# Substitutions in a minibinder against a bacterial transcriptional regulator

Target, a bacterial transcriptional regulator: MDAVLIAKERTSLSEDAFYEIVVWQVPSPVPGSGHRFKYRLALVVRGECVLRYDNERGKGDHRHIGEREEPFAFTTLEALLTAFERDMERMLA

Starting binder: NLEGLSPEEKQKVRRKEAFKVFKLAFKEIYEMAEEWGVSEDEEADMLAEGLKLLSQLLRAGVPGEEALRKMKEKIEANYKAAQQ

Co-folded model of the target and the binder:
Amino acid sequence: MDAVLIAKERTSLSEDAFYEIVVWQVPSPVPGSGHRFKYRLALVVRGECVLRYDNERGKGDHRHIGEREEPFAFTTLEALLTAFERDMERMLA
Amino acid sequence: NLEGLSPEEKQKVRRKEAFKVFKLAFKEIYEMAEEWGVSEDEEADMLAEGLKLLSQLLRAGVPGEEALRKMKEKIEANYKAAQQ
């Protein structure tokens, strides 16, 4: 069973900001997450990643908001996207 | 309503709407998968195929509502074909 690319999107929000979404389904549960989705969602503003949701590198589901890093409770991909969108709107407000 | 906005402002609004459209696509595909009782792997294939088509349509300028409809029609057609 090979990994399946679920989504890969990069979208410019302005000349200074863009977001990127990469989601894979992998053959076995991602280390630390207990589910089969491997993801990276990022908001970059003026060359700096100011918001990131990821579960890569064995750290489990977590998010980075500015300098803060904290666990994130994964349920569904839709819930993940909703949380990312909410945080992104707050950071760009 | 994009009236009165500069071209740059219009593009910004459309890009924000594109994210919302992608989010709705996940919801609609999950609903179809639940209704049809497909496996986790079949669900992932539905997502991959549907979101790829959706992205292509949005980049081609297809309005979000129409792009979602076309995506759903393709997924439904593929599902029905696989049942035969």

All structures and effects on binding are computed from predicted interfaces, not measured.

## Contacts along the binder's two helices

The first mutant is F19H, in helix 1 of the binder, where F19 packs against target residues Y19, I21, L81, F84, E85 and M88. The predicted outcome is a large loss of binding. No reliable complex emerges, probably because histidine is too small and polar for this mostly hydrophobic patch.

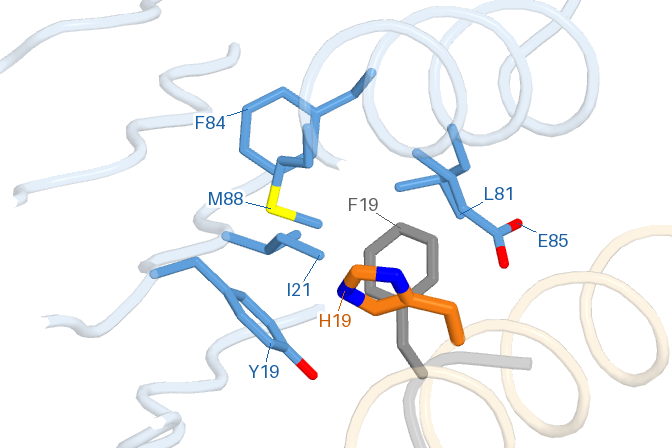
F19H with target Y19, I21, L81, F84, E85 and M88; close-ups show the old side chain in gray, the new in orange and target residues in blue. Each close-up shows one of several predicted models, with close polar atoms joined by dashes; the discussion ignores those that don't recur across predictions.

D45N changes a helix 2 aspartate that only grazes the target's V4. The computed consequence for complex formation is a gain. Asparagine grazes V4 too, so the contacts offer no explanation, though removing a negative charge may help. This mutant becomes the parent sequence.

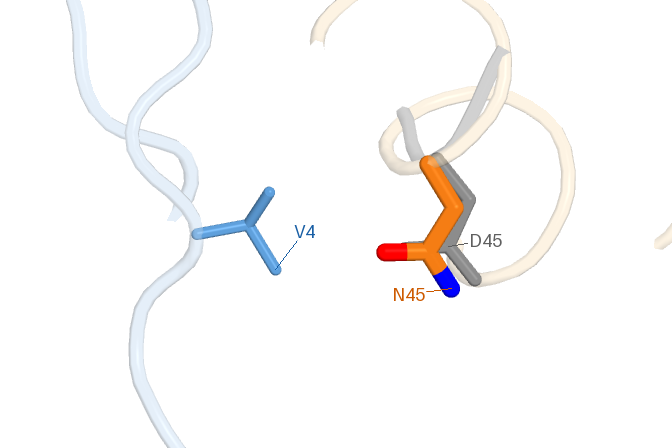
D45N beside the target's V4.

R15K shortens a helix 1 residue that packs on target L13 and Y19 and forms a salt bridge with E89. Predicted binding holds steady. Lysine packs on target T11, S12 and L13 and hydrogen-bonds to the S12 backbone, while binder K20 pairs with target E85. These contacts may offset the lost bridge. The parent sequence keeps R15.

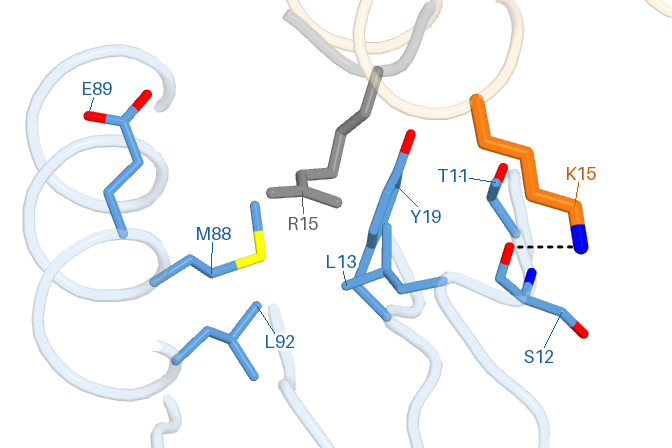
R15K among target residues including S12, L13, Y19 and E89.

## The start of helix 2 and the aromatics of helix 1

E40Y, N45S and A48P come together in helix 2. E40 makes a backbone hydrogen bond to target Q25 and a salt bridge with R36, while N45 brushes target V4 and A48 brushes V4, L5 and I6. The modelled complex appears far less stable than the parent's. Y40 packs on target F37, S45 grazes Q25 and P48 packs on V4. Proline may distort the helix, but its effect is not isolated.

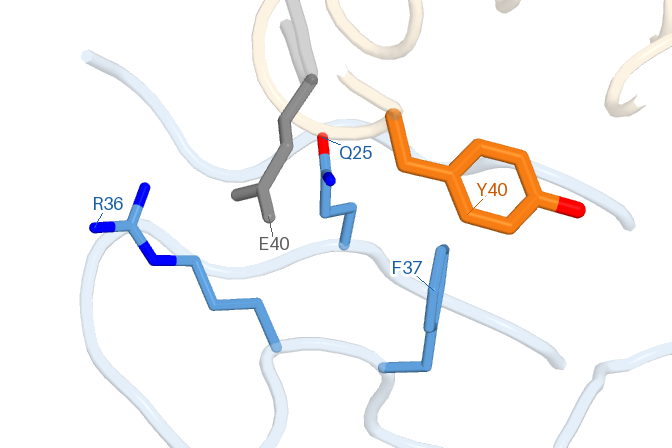
E40Y with target Q25, R36 and F37.

F26K replaces a ring that rests on the target's helical L77 and L81. It likely makes a looser binder than the parent sequence. The binder docks differently, with K26 forming a salt bridge to target E9. A charged side chain appears to be a poor partner for the two leucines.

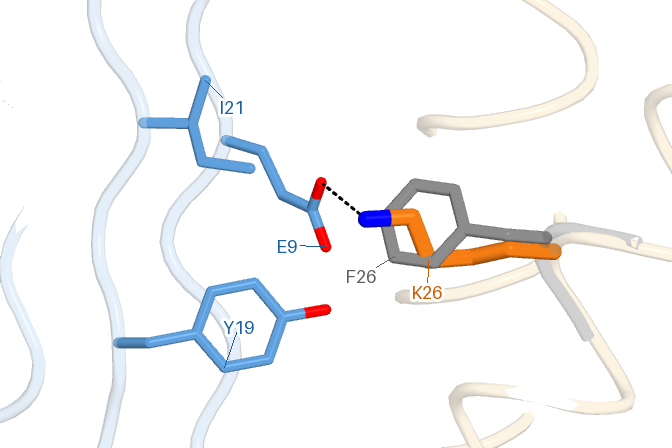
F26K with target E9, Y19 and I21, the old binder superimposed on the new pose.

F19N returns to the ring packed against target Y19, I21, F84, E85 and M88. The computed outcome is a large loss of binding. As with histidine, no dependable pose is found, which suggests that this patch needs nonpolar bulk.

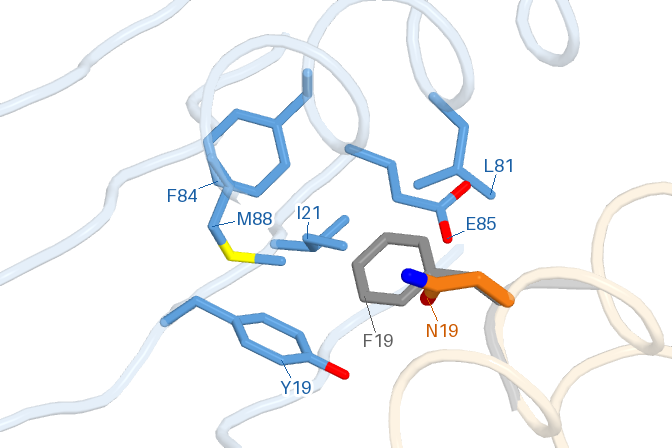
F19N, laid onto the parent's pose, with target Y19, I21, L81, F84, E85 and M88.

## Helix 2 along the target's N-terminal residues

The next mutant combines K27Y, D41Y and L47I. K27 just reaches target E78, D41 packs on target M1 and pairs with R36, and L47 packs on target I6. Complex formation is predicted to suffer greatly. With no credible pose, the cause cannot be divided between the two bulky tyrosines and the isoleucine.

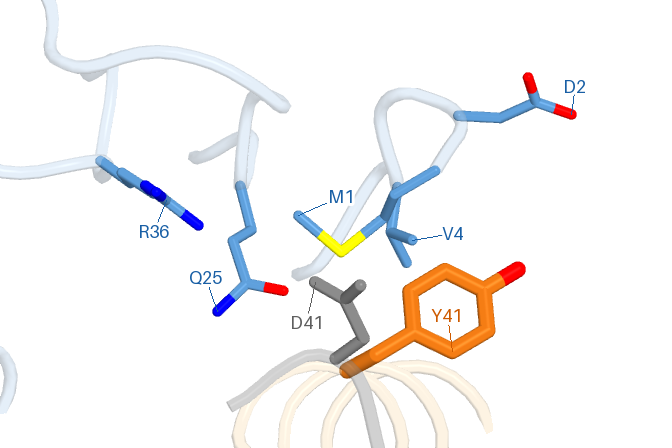
D41Y with target M1, D2, V4, Q25 and R36.

Q11E, D41E and L47A alter a helix 1 glutamine that hydrogen-bonds to the target's S12 backbone, the aspartate at target M1 and R36, and the leucine on target I6. Predicted binding improves. E11 has no lasting contact, E41 keeps only M1, and A47 still packs on I6. Binder R15 gives up target E89 and engages T11 and S12. Alanine may let helix 2 sit closer to the target's strand, though no single substitution can be credited. All three enter the parent sequence.

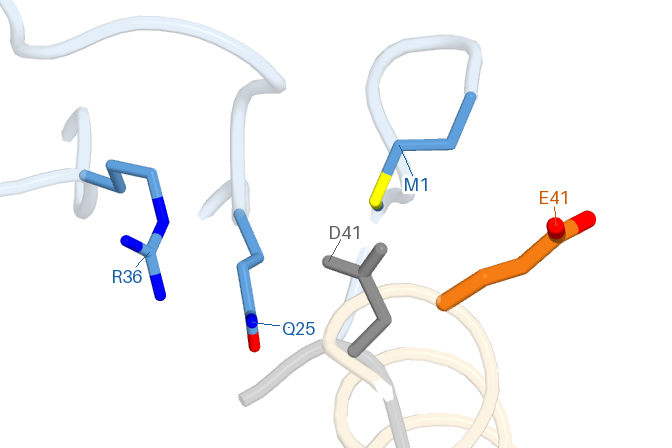
D41E with target M1, Q25 and R36.

A48V and S55A change an alanine packed on target I6 and a serine hydrogen-bonded to target E9. The predicted complex looks much less stable than the parent's. V48 only skims target V4 and L5, and A55 makes no steady contact. Binder Y30 also loses target Q25, F37 and L77. Valine may push the helix away, and the missing hydrogen bond may add to the cost.

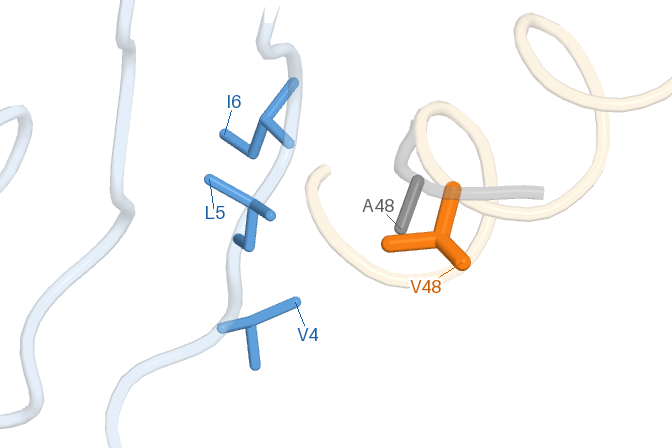
A48V with target V4, L5 and I6.

A47I, on its own, enlarges the other alanine on target I6. It likely makes a far looser binder than the parent sequence. No trustworthy pose is found, as in the earlier mutant containing I47. Leucine allowed a pose here, so isoleucine's branching next to the backbone may matter as well as its size.

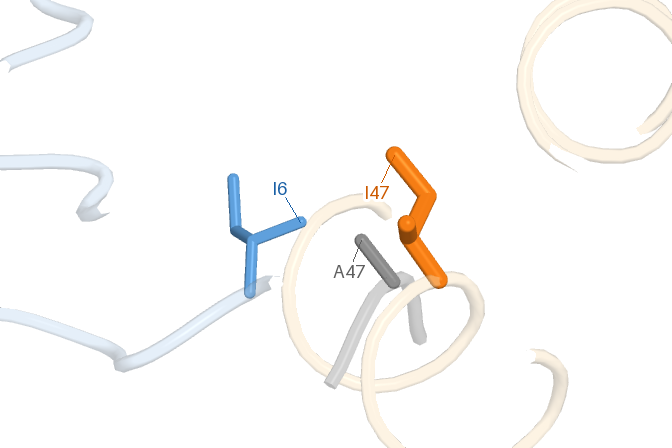
A47I beside the target's I6.

## The aromatic face and its charged neighbors

F19A, F26V and S55I are made together. F19 fills the patch around target Y19, I21 and M88, F26 covers target I6, L77 and L81, and S55 bonds to target E9. The predicted outcome is a severe loss of binding. The binder finds no convincing placement. The causes are mixed, but the result fits the idea that small side chains cannot replace these rings, even when nonpolar.

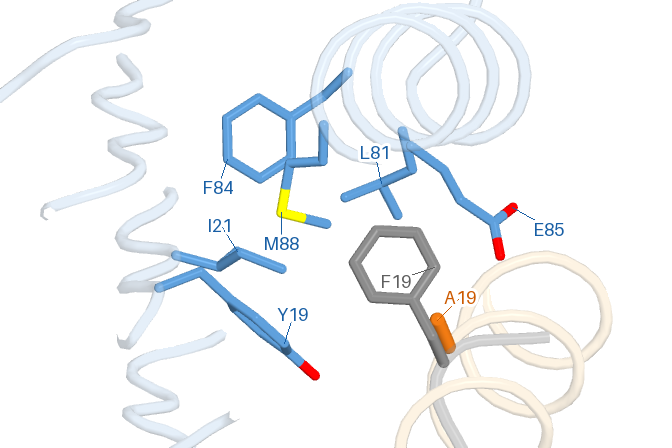
F19A, laid onto the parent's pose, with target Y19, I21, L81, F84, E85 and M88.

K27R and E40A change a lysine packed on target E78 and a glutamate that packs and pairs with target R36. The computed effect on complex formation is a gain. R27 keeps the packing and adds a salt bridge to E78, while A40 merely brushes target M1 and Q25. Arginine's broad charged tip may suit E78, or alanine may steady helix 2; the two are not separated. Both join the parent sequence.

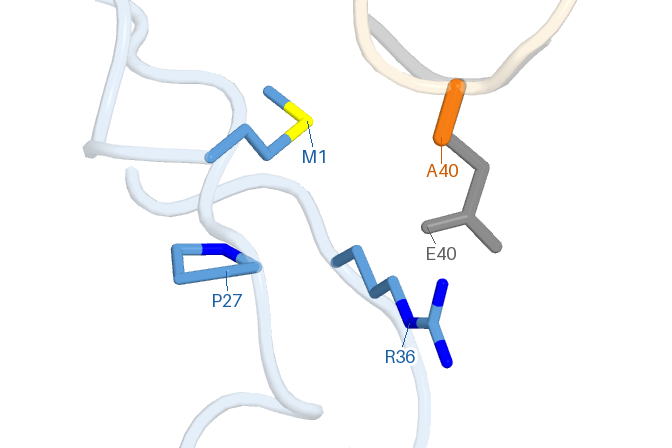
E40A with target M1, P27 and R36.

R15K is now combined with the reversions E41D and A47L. R15 packs on target L13 and bonds to its backbone, E41 touches target M1, and A47 touches target I6. Predicted binding weakens sharply. K15 contacts target S12 and L13, D41 regains target R36, and L47 packs on I6, but binder Y30 loses target Q25 and F37. R15K alone was neutral in an earlier parent, so suspicion falls on the helix 2 substitutions.

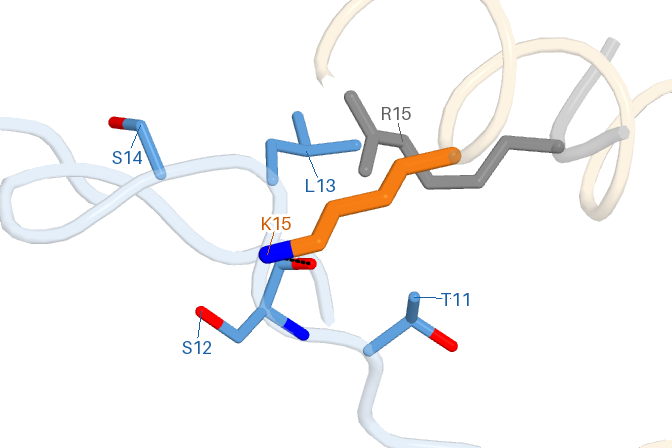
R15K with target T11, S12, L13 and S14.

A47L with S55K changes the alanine on target I6 and the serine bonded to target E9. The modelled complex appears far less stable than the parent's. L47 reaches target I6 and F37, and K55 forms a salt bridge with E9. However, binder Y30 and E43 lose their hydrogen bonds to target Q25, and binder A48 leaves I6. Leucine may be wedging the surfaces apart despite its added contact.

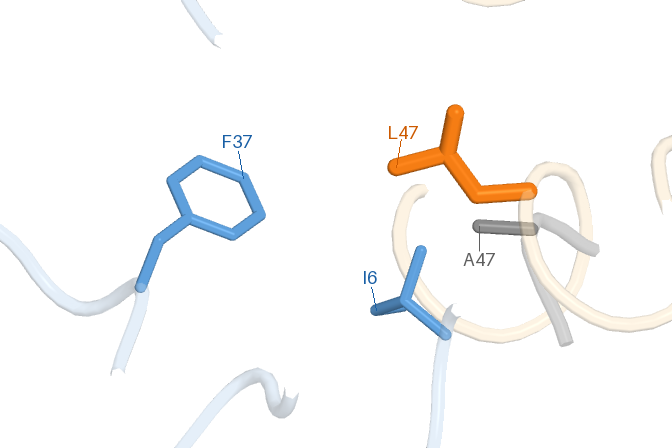
A47L with target I6 and F37.

## Around the target's E9 and I6

The next mutant carries K16M, F22L and E41D. K16 grazes target E89, F22 packs on target E9, I21 and L81, and E41 rests on target M1. Together they likely make a much looser binder. M16 packs on target L13, E85 and M88, and D41 pairs with target R36, but L22 only skims I21 and L81. Binder Y30 loses target Q25, F37 and L77. The binder may have shifted toward the new contacts at Y30's expense, though the substitution responsible is unclear.

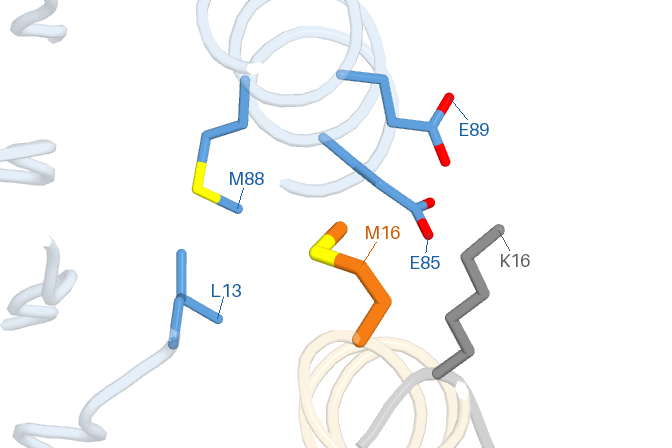
K16M with target L13, E85, M88 and E89.

F22M and R59K replace the ring on target E9, I21 and L81 and a helix 2 arginine paired with E9. The predicted outcome is no real change in binding. M22 retains only L81 and K59 has no steady contact, while binder L51 gains target I6. Neither the ring nor this salt bridge seems essential. The parent sequence stays as it is.

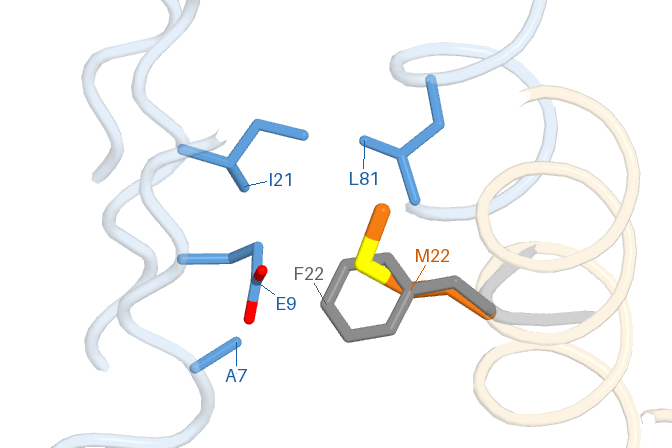
F22M with target A7, E9, I21 and L81.

R27K and S55K alter the arginine paired with target E78 and the serine bonded to target E9. They make no real difference to computed complex formation. K27 packs on E78 without a salt bridge, and K55 takes over the pairing with E9 from binder R59. Lysine seems acceptable at 55, which points to leucine as the likelier problem in the A47L and S55K mutant. Neither substitution is kept.

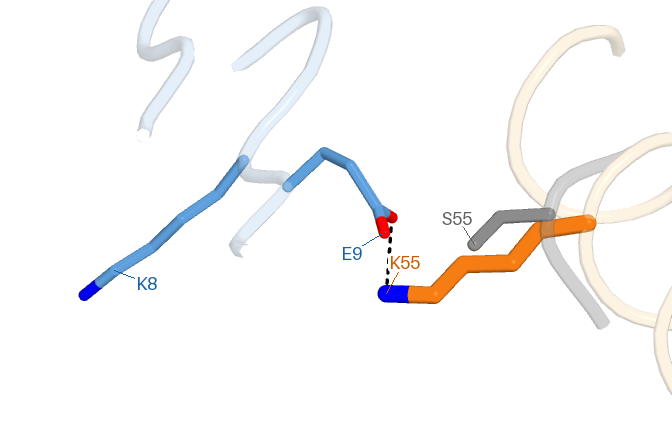
S55K with target K8 and E9.

F26Y, E41R and A48K change the residues packed on target L77 and L81, on M1, and on I6, respectively. Predicted binding weakens. Y26 and R41 keep the same partners, and K48 packs on target V4 and I6, but binder F22, S55 and R59 all lose target E9. The long lysine may displace helix 2, although the added hydroxyl or the charge reversal could also contribute.

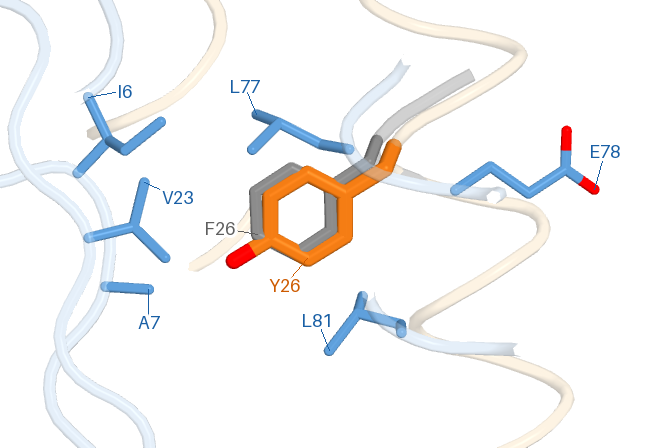
F26Y with target residues including I6, L77, E78 and L81.

## What this target favors

The best design carries Q11E, K27R, E40A, D41E, D45N and L47A. It is predicted to bind far better than the starting binder, with a confidently modelled interface.

Final binder: NLEGLSPEEKEKVRRKEAFKVFKLAFREIYEMAEEWGVSAEEEANMAAEGLKLLSQLLRAGVPGEEALRKMKEKIEANYKAAQQ

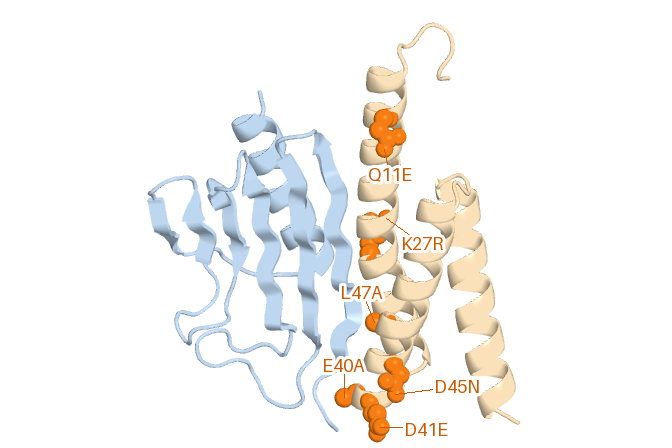
The final complex, with the target in pale blue, the binder in pale orange and side chains that differ from the start as orange spheres.

The predictions favor large hydrophobic side chains on binder helix 1: F19 against target Y19, I21, L81 and M88, and F26 against target L77 and L81. Position 22 is more forgiving and accepts methionine. Binder Y30 is never substituted, but loses its hydrogen bond to target Q25 in several of the poorest mutants, so that bond and its packing on target F37 and L77 look worth preserving.

On helix 2, the predictions favor alanine at 47 and 48, close against the target's I6. The evidence is clearest at 47, since 48 changes only in combination.

Around this core, the favored design offers polar partners to the target's glutamates: K23 for E85, R27 for E78, and S55 and R59 for E9. Lysine is tolerated at binder positions 15, 27, 55 and 59, and neutral asparagine is preferred to aspartate at 45. Salt bridges to target R36 appear dispensable.

The predictions argue against polar or small residues at 19 and 26, bulk at 47 or 48, and new contacts that come at the cost of the existing hydrophobic fit.